The target is 7-alpha-hydroxysteroid dehydrogenase from Gammaproteobacteria.

Target sequence: MITQSLLSLTDKTALVTGGAAGIGKASALILAQAGANVMIADLNLEAAEHTAEEIKKLTGRNIEYVACNILQDDQLVNAVNKTIETFGQIHILVNNAGGGRWP

Starting antibody Fv, numbered sequentially along each chain: VH: EVQLLESGGGLVQPGGSLRLSCAASGFTVSDYFMAWVRQAPGKGLEWVSRILRFTDDTHYADSVKGRFTISRDNSKNTLYLQMNSLRAEDTAVYYCAGRSLYWDDWDGALSLKGFDHWGQGTLVTVSS VL: DIQMTQSPSSLSASVGDRVTITCRASQSIISNLAWYQQKPGKAPKLLIYKASSLETGVPSRFSGSGSGTEFSLTISGLQPDDFATYYCQQYLSGTYTFGQGTKVEIK

Co-folded model of the target and the binder:
């Protein structure tokens, strides 16, 4: 009983807004530990990059990042489009940075 | 019916400039992931540049960075490639291409195809 | 840069044969792979995307398989219309690398 396959997200793709720190970072890590590839979207690009590198080292999964101010619709649309282009698909959105829109 | 039609190719000397156009009909160019792909005579395919749907987020192959600019004019439903400082190795047929989104019911995901739309190509020849 | 290596560079086969073309990525691309057919003087035509999904209007004799770094395109029951050059293409991380092509000649 080493793993529970019910929580496996192997090769699923997640976009995590506000993913550079706090609950967003924890969400990105848990998703990556479950096997997901993760796009970290955050207003702070430098923090997103550091968090992506950290989670990549910890999990060995494909973790990427993009600058995104979720209060600007065009940046959120761009983060979604970049996620889909980067990984080919998007399965999961974790909207951590606040209420708003789902593209 | 979806159609992409390239124009603006021709003969140009090294160091010169050309602007390629790709007129789209049967779809809205801003709804697609649009790109330029080229093929030198007798050679394989090489991606040149792309622009994301809805935004001006652009990306370029290293071989053309700083010399080529991709852009889109949504009012004319047209994609452009501005080519500056042309070199002999830029000689190729240039294709306009697009990638469609689709919903994968089986996988439960919003997904992106390969390049499923292509123009006929326009020839650019760079020689002295 | 992710390099894509196709094998073989050319092959000859008879109508009705089963042929397989392989494509290897220098690092994992998950399933972010497409196959194209190109006939002389024509634009490429998408055959397969996401490694194994058949594009609309493509005959079912074409199939794709693989994930990670190793991929195959199979033509079951080769037809005269299948004389063409075939390209694989990875599209992971917003980069787009084509294999060098495989020319399929019909005996």
């Amino acid at each position: 009983m080493i793993t529970q396959s019910l929580l496996s997200l192997t090769d699923k793709t997640a976009l995590v807004t506000g993913g550079a720190a706090g609950i967003g970072k924890a969400s990105a890590l848990i998703l990556a530990q479950a096997g997901a590839n993760v796009m970290i979207a955050d207003l702070n690009l430098e923090a997103a990059e550091h968090t992506a590198e950290e989670i990549k080292k910890l999990t060995g999964r494909n973790i990427e990042y993009v600058a995104c101010n979720i209060l600007q619709d065009d940046q959120l649309v761009n983060a979604v489009n970049k996620t889909i282009e980067t990984f080919g698909q998007i399965h999961i959105l974790v909207n951590n940075a606040g209420g708003g829109r789902w593209p | 019916e979806v159609q992409l039609l390239e124009s603006g190719g021709g003969l140009v000397q090294p160091g010169g400039s050309l602007r390629l156009s790709c007129a789209a009909s049967g779809f809205t160019v801003s709804d697609y992931f649009m790109a330029w792909v080229r093929q030198a005579p007798g050679k394989g395919l090489e991606w040149v540049s792309r622009i994301l749907r809805f935004t001006d987020d652009t990306h370029y192959a290293d071989s053309v960075k700083g010399r080529f600019t991709i852009s889109r004019d949504n009012s004319k439903n047209t994609l452009y490639l501005q080519m500056n400082s042309l070199r002999a190795e830029d000689t190729a047929v240039y294709y306009c291409a697009g990638r469609s989104l689709y919903w994968d019911d089986w996988d439960g995901a919003l997904s992106l195809k390969g390049f499923d739309h292509w123009g006929q190509g326009t020839l650019v020849t760079v020689s002295s | 840069d992710i390099q894509m290596t196709q094998s073989p560079s050319s092959l000859s086969a008879s109508v009705g044969d089963r042929v397989t073309i392989t494509c290897r990525a220098s690092q994992s691309i998950i399933s972010n792979l497409a196959w194209y057919q190109q006939k002389p003087g024509k634009a490429p035509k998408l055959l397969i995307y996401k490694a194994s999904s058949l594009e609309t209007g493509v005959p079912s004799r074409f199939s794709g398989s693989g994930s990670g770094t190793e991929f195959s395109l199979t033509i079951s029951g080769l037809q005269p219309d299948d004389f063409a050059t075939y390209y694989c293409q990875q599209y992971l991380s917003g980069t787009y690398t084509f294999g060098q092509g495989t020319k399929v000649e019909i005996k």

Every structure and binding outcome here is computed, and none comes from an experiment.

## Step 1: Ala109, Leu112 and Lys50

What follows from changing heavy-chain alanine 109 to glutamine and leucine 112 to tyrosine, with light-chain lysine 50 to asparagine?

Prediction: Binding is greatly reduced, with no reliable pose. Originally, Ala109 rests against target Gln89 and His91, Leu112 against target Ile84 and Glu85, and Lys50 hydrogen-bonds to target Gln89. Larger heavy-chain residues may crowd this patch. The starting design remains the incumbent.

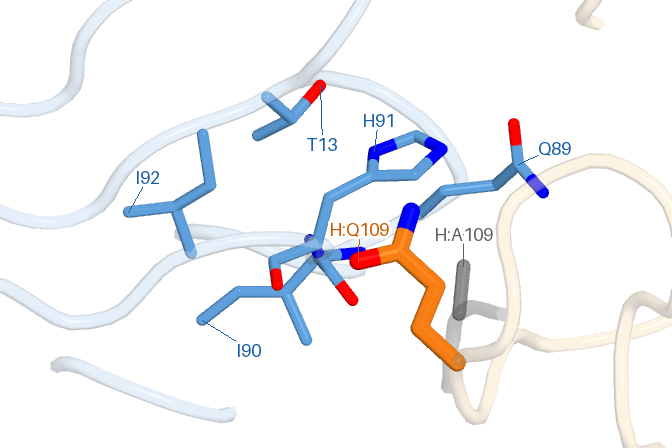
Heavy-chain alanine 109 to glutamine, overlaid on the earlier pose near target Gln89 and His91, with the old side chain gray, the new orange and target residues blue. Here and below, any dashes link polar atoms that lie close in one sampled model; some don't hold up in repeat predictions, and the text doesn't count them.

## Step 2: Leu92 and Tyr96

How does the design fare with light-chain leucine 92 to valine and tyrosine 96 to lysine?

Prediction: Affinity is expected to improve, and both substitutions carry forward. Tyr96 hydrogen-bonds to target Glu85, whereas Lys96 forms a salt bridge with it and bonds to its backbone. Heavy-chain Arg99 also gains a salt bridge there. Position 92 only grazes the target either way, so charge pairing is the likelier explanation.

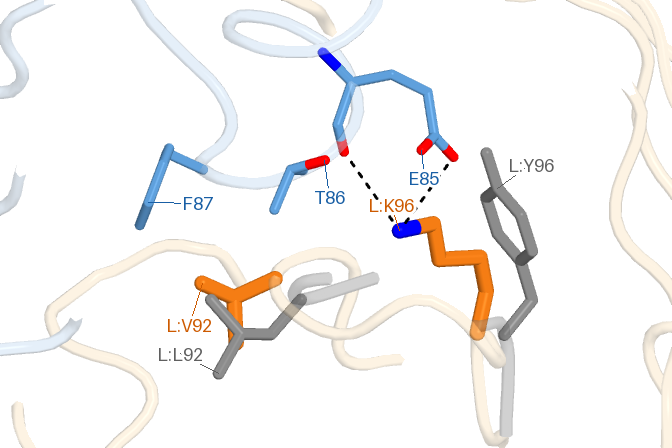
Light-chain tyrosine 96 to lysine and leucine 92 to valine, with target Glu85, Thr86 and Phe87.

## Step 3: Leu101, Asp107 and Ser111

What about heavy-chain leucine 101 to tyrosine, aspartate 107 to threonine and serine 111 to tyrosine?

Prediction: The variant scores far below the incumbent. Position 101 loses its packing on target Ile84, and neutral Thr107 gives up a salt bridge to target Lys12 and a hydrogen bond to target His91. Tyr111 makes its own bond to target His91, apparently too little compensation.

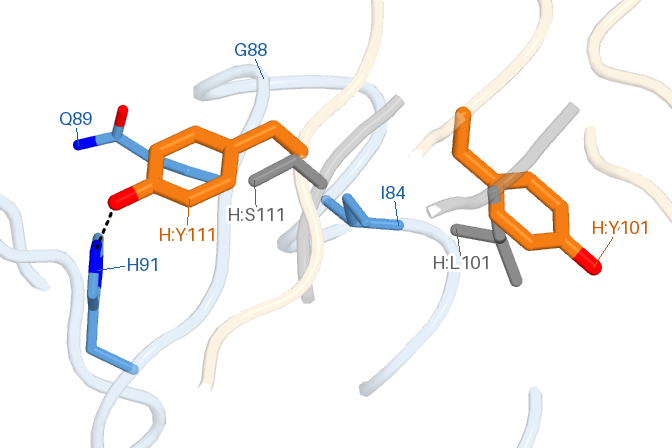
Heavy-chain serine 111 to tyrosine and leucine 101 to tyrosine, with target Ile84, Gln89 and His91.

## Step 4: Arg50, Arg99 and Leu112

What comes of heavy-chain arginine 50 to histidine, arginine 99 to asparagine and leucine 112 to tyrosine?

Prediction: A much weaker binder is expected, and its placement is uncertain. Both arginines form salt bridges with target Glu85, which largely neutral replacements are unlikely to reproduce. Tyr112 may also contribute.

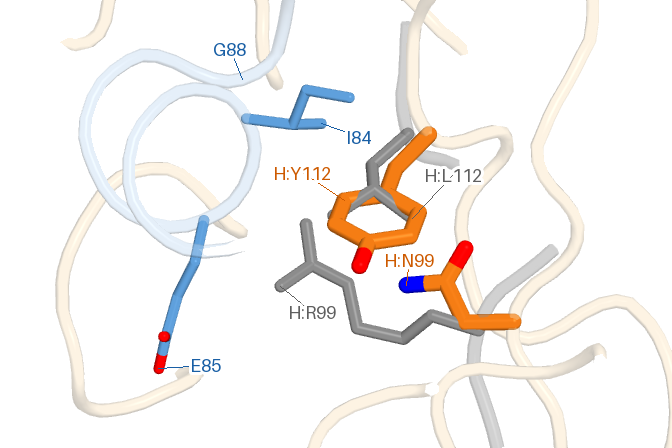
Heavy-chain leucine 112 to tyrosine and arginine 99 to asparagine, with target Ile84, Glu85 and Gly88.

## Step 5: Ile30 and Ser93

Where do light-chain isoleucine 30 to glutamate and serine 93 to histidine lead?

Prediction: The pair is computed to be favorable and joins the incumbent. Like isoleucine, Glu30 lies against target Asp11, but it adds a hydrogen bond to target Asn37. Ser93 only brushes target Thr86, while His93 makes a backbone hydrogen bond with it and packs against target Asn62. These gains seem to outweigh placing two acids close together.

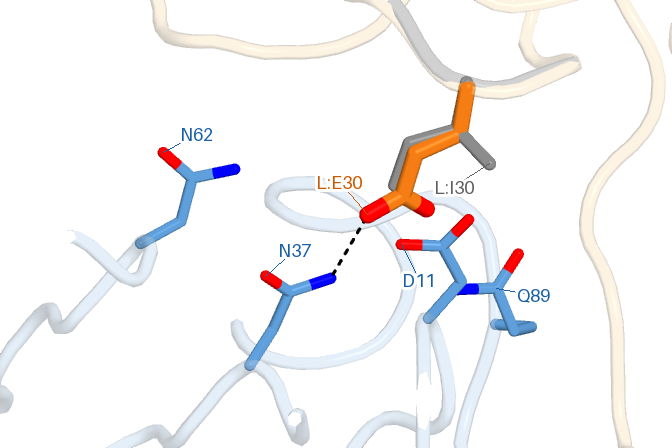
Light-chain isoleucine 30 to glutamate, with target Asp11, Asn37 and Asn62.

## Step 6: Thr55, Ser111 and Val92

What happens with heavy-chain threonine 55 to isoleucine and serine 111 to proline, plus light-chain valine 92 to glutamate?

Prediction: Modelled binding falls sharply, and no dependable pose emerges. Isoleucine lacks the hydroxyl suited to bonding with target Asn78, proline may distort CDR-H3, and glutamate brings charge where valine meets target Thr86 and Phe87. Any of these could be responsible.

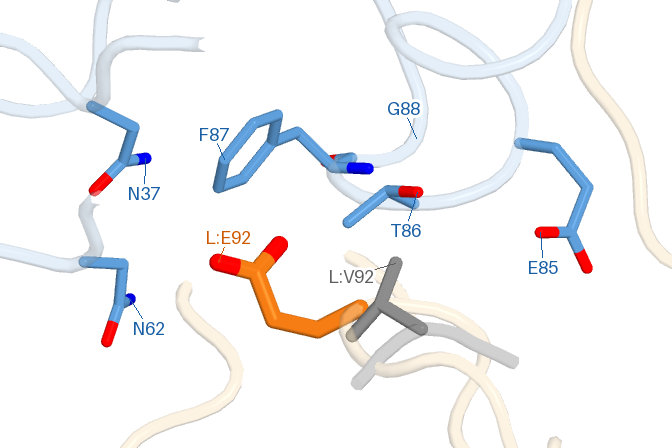
Light-chain valine 92 to glutamate, overlaid on the earlier pose near target Thr86 and Phe87.

## Step 7: Arg50 and Leu52

How do heavy-chain arginine 50 to phenylalanine and leucine 52 to tyrosine compare with the incumbent?

Prediction: They are expected to reduce affinity. Phe50 still touches target Glu85 but cannot form arginine's salt bridge. Tyr52 extends leucine's packing to target Asn78, while heavy-chain Asp57 loses its salt bridge to target Lys82. Extra aromatic surface seems a poor exchange for charge pairing.

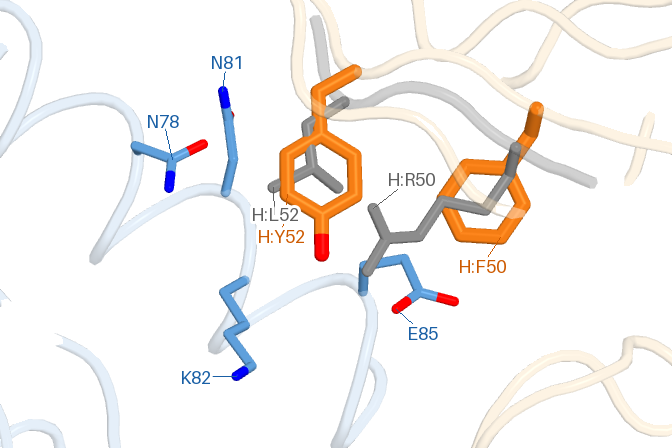
Heavy-chain leucine 52 to tyrosine and arginine 50 to phenylalanine, with target Asn78, Asn81, Lys82 and Glu85.

## Step 8: Phe54, Asp57 and Val92

What is the effect of heavy-chain phenylalanine 54 to glutamine and aspartate 57 to leucine, with light-chain valine 92 to alanine?

Prediction: This combination is computed to be strongly unfavorable. Gln54 hardly reaches target Val77, which phenylalanine covers. Leu57 forfeits aspartate's bonds to target Asn78 and Lys82, and the shorter Ala92 scarcely meets target Thr86 and Phe87.

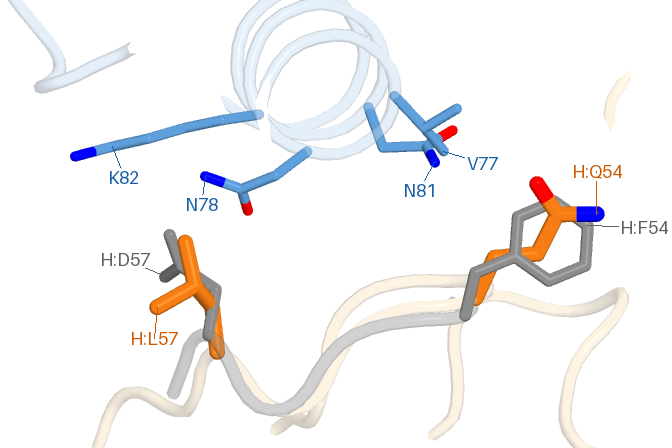
Heavy-chain aspartate 57 to leucine and phenylalanine 54 to glutamine, with target Val77, Asn78 and Lys82.

## Step 9: Asp57 and Leu112

What results from heavy-chain aspartate 57 to threonine and leucine 112 to tyrosine?

Prediction: Expected affinity drops steeply, without a trustworthy pose. Threonine removes the charge facing target Lys82. Every variant containing Tyr112 so far lacks a settled pose, suggesting limited room beside target Ile84 and Gly88, although other substitutions always accompany it.

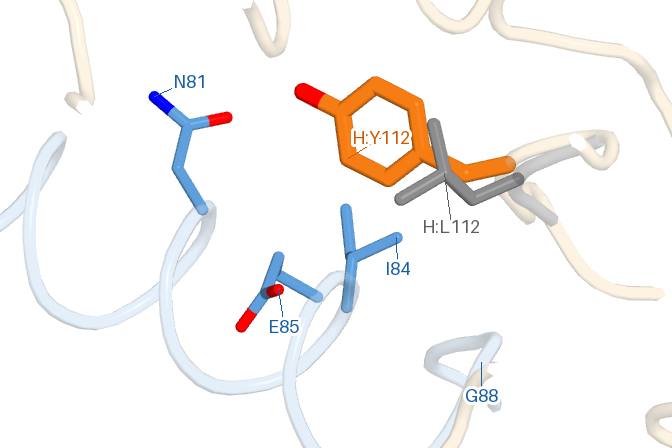
Heavy-chain leucine 112 to tyrosine, overlaid on the earlier pose near target Ile84, Glu85 and Gly88.

## Step 10: Phe33 and Arg53

How does the interface respond to heavy-chain phenylalanine 33 to isoleucine and arginine 53 to tyrosine?

Prediction: The design scores well below the incumbent. Ile33 keeps phenylalanine's contact with target Glu85 but loses target Asn81, and heavy-chain Arg99 loses its salt bridge to target Glu85. Tyr53 bonds to target Asn81 as arginine does, so the contacts only partly explain so large a drop.

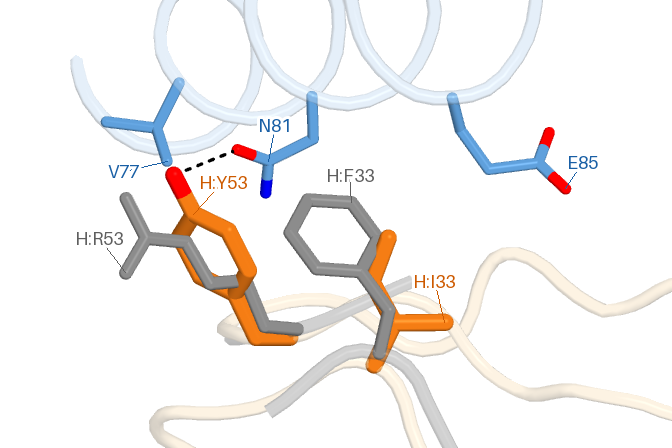
Heavy-chain arginine 53 to tyrosine and phenylalanine 33 to isoleucine, with target Val77, Asn81 and Glu85.

## Step 11: Leu112, Val92 and His93

What about heavy-chain leucine 112 to valine, with light-chain valine 92 to leucine and histidine 93 to leucine?

Prediction: A stronger binder is expected, and it becomes the incumbent. Val112 keeps its backbone bond to target Gly88 and its packing on target Ile84, while trading contact with target Glu85 for Gly88. Leu93 preserves histidine's contacts and adds target Glu64. Leu92, the original residue, rests on target Phe87. A closer fit is plausible, but no substitution can be credited alone.

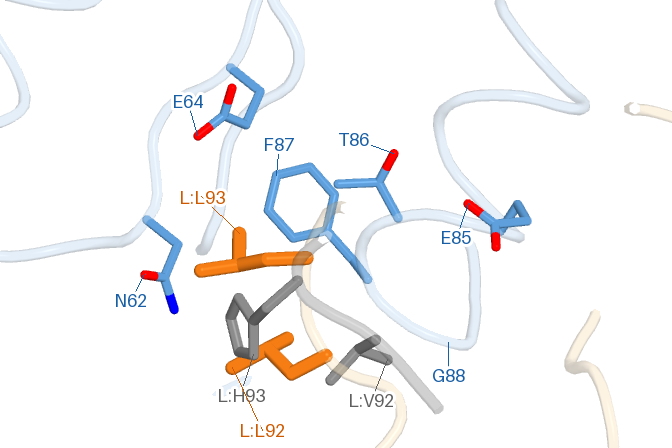
Light-chain histidine 93 to leucine and valine 92 to leucine, with target Asn62, Glu64, Thr86 and Phe87.

## Step 12: Asp107, Asn32 and Leu93

What follows from heavy-chain aspartate 107 to leucine, with light-chain asparagine 32 to phenylalanine and leucine 93 to proline?

Prediction: Computed binding is much reduced, and the pose is unresolved. Leucine cannot replace aspartate's salt bridge to target Lys12, nor phenylalanine the hydrogen bond from asparagine to the backbone of target Phe87. Proline may also disturb the backbone pairing with target Thr86.

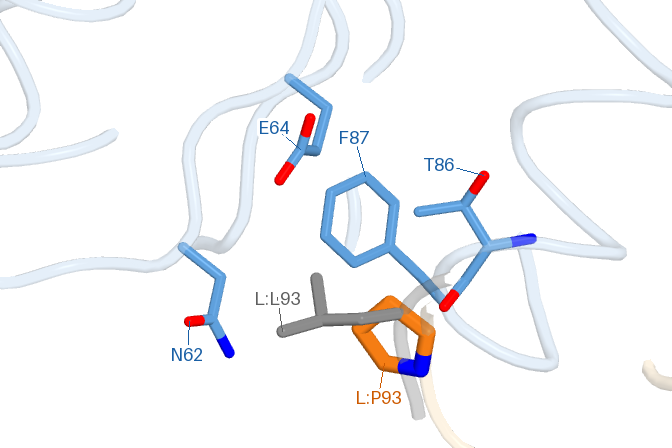
Light-chain leucine 93 to proline, with target Asn62, Glu64, Thr86 and Phe87.

## Step 13: Leu52, Arg53 and Glu30

How does the design fare with heavy-chain leucine 52 to glutamine and arginine 53 to leucine, plus light-chain glutamate 30 to arginine?

Prediction: These substitutions are expected to reduce affinity greatly. Gln52 exchanges broad packing along the target helix for a hydrogen bond to target Glu85. Leu53 leaves target Asn81 for Val77. In the incumbent, Glu30 bonds to target Asn37 and now also pairs with target Arg61; Arg30 instead bonds to the backbone of target Phe87.

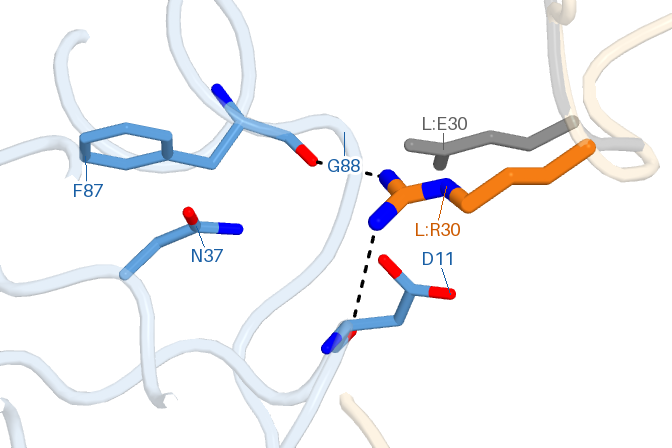
Light-chain glutamate 30 to arginine, with the old binder overlaid on the new pose near target Asp11, Asn37 and Phe87.

## Step 14: Leu110 and Leu93

What happens with heavy-chain leucine 110 to tyrosine and light-chain leucine 93 to asparagine?

Prediction: Modelled binding is far weaker. Both positions keep their backbone bonds, to target Ile90 and Thr86 respectively. However, Tyr110 loses packing on target Ile84, and Asn93 on target Asn62 and Glu64. Backbone pairing apparently needs the support of well-fitted side chains.

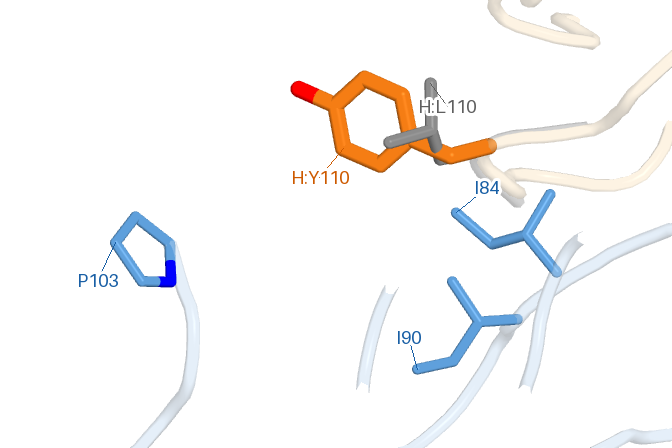
Heavy-chain leucine 110 to tyrosine, with target Ile84, Ile90 and Pro103.

## Step 15: Phe33 and Lys50

What comes of heavy-chain phenylalanine 33 to histidine and light-chain lysine 50 to leucine?

Prediction: The variant scores below the incumbent. His33 gains a bond to the backbone of target Asn81 but loses hydrophobic contact with target Ile84. Leu50 touches target Gln89 without lysine's hydrogen bonds to it and to target Gly88. Heavy-chain Asp107 also loses its salt bridge to target Lys12.

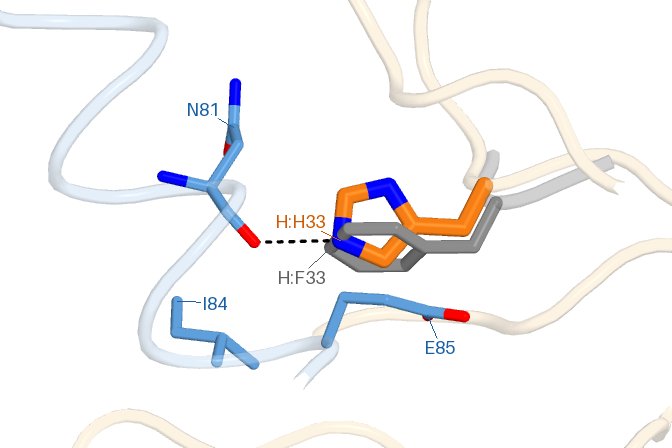
Heavy-chain phenylalanine 33 to histidine, with target Asn81, Ile84 and Glu85.

## What the target favors

The best design comes from step 11 and is predicted to bind far better than the start, with a confidently modelled interface. It carries heavy-chain Val112 and light-chain Glu30, Leu93 and Lys96.

Final sequence: VH: EVQLLESGGGLVQPGGSLRLSCAASGFTVSDYFMAWVRQAPGKGLEWVSRILRFTDDTHYADSVKGRFTISRDNSKNTLYLQMNSLRAEDTAVYYCAGRSLYWDDWDGALSVKGFDHWGQGTLVTVSS VL: DIQMTQSPSSLSASVGDRVTITCRASQSIESNLAWYQQKPGKAPKLLIYKASSLETGVPSRFSGSGSGTEFSLTISGLQPDDFATYYCQQYLLGTKTFGQGTKVEIK

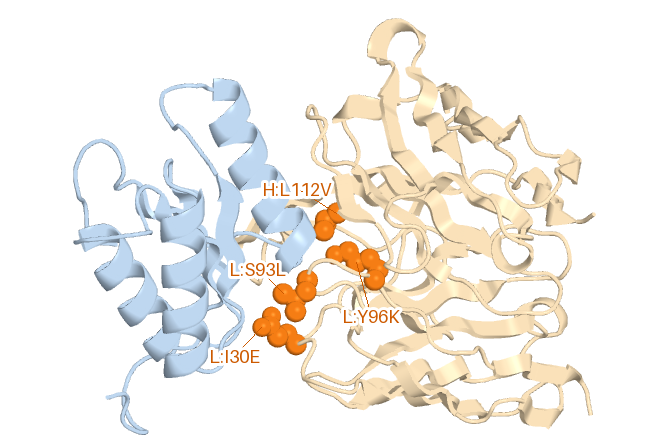
The final complex, with the target pale blue, the binder pale orange and side chains that differ from the start as orange spheres.

The predictions favor positive charge around target Glu85, supplied by heavy-chain Arg50 and Arg99 and light-chain Lys96. They favor hydrophobic cover for target Ile84 from heavy-chain Phe33, Leu101, Leu110 and Val112, and for target Val77 from heavy-chain Phe54.

Polar partners suit target Asn78 (heavy-chain Thr55 and Asp57), Asn81 (heavy-chain Arg53) and Gln89 (light-chain Lys50). Acids at heavy-chain 107 and light-chain 30 complement target Lys12 and Arg61. Backbone bonds to target Thr86, Gly88 and Ile90 fare best alongside aliphatic side chains at light-chain 93 and heavy-chain 112 and 110.

Although the substitutions are only tested in combination, the predictions argue against tyrosine at heavy-chain 101, 110 or 112, proline in the contacting loops, and giving up salt bridges for extra packing.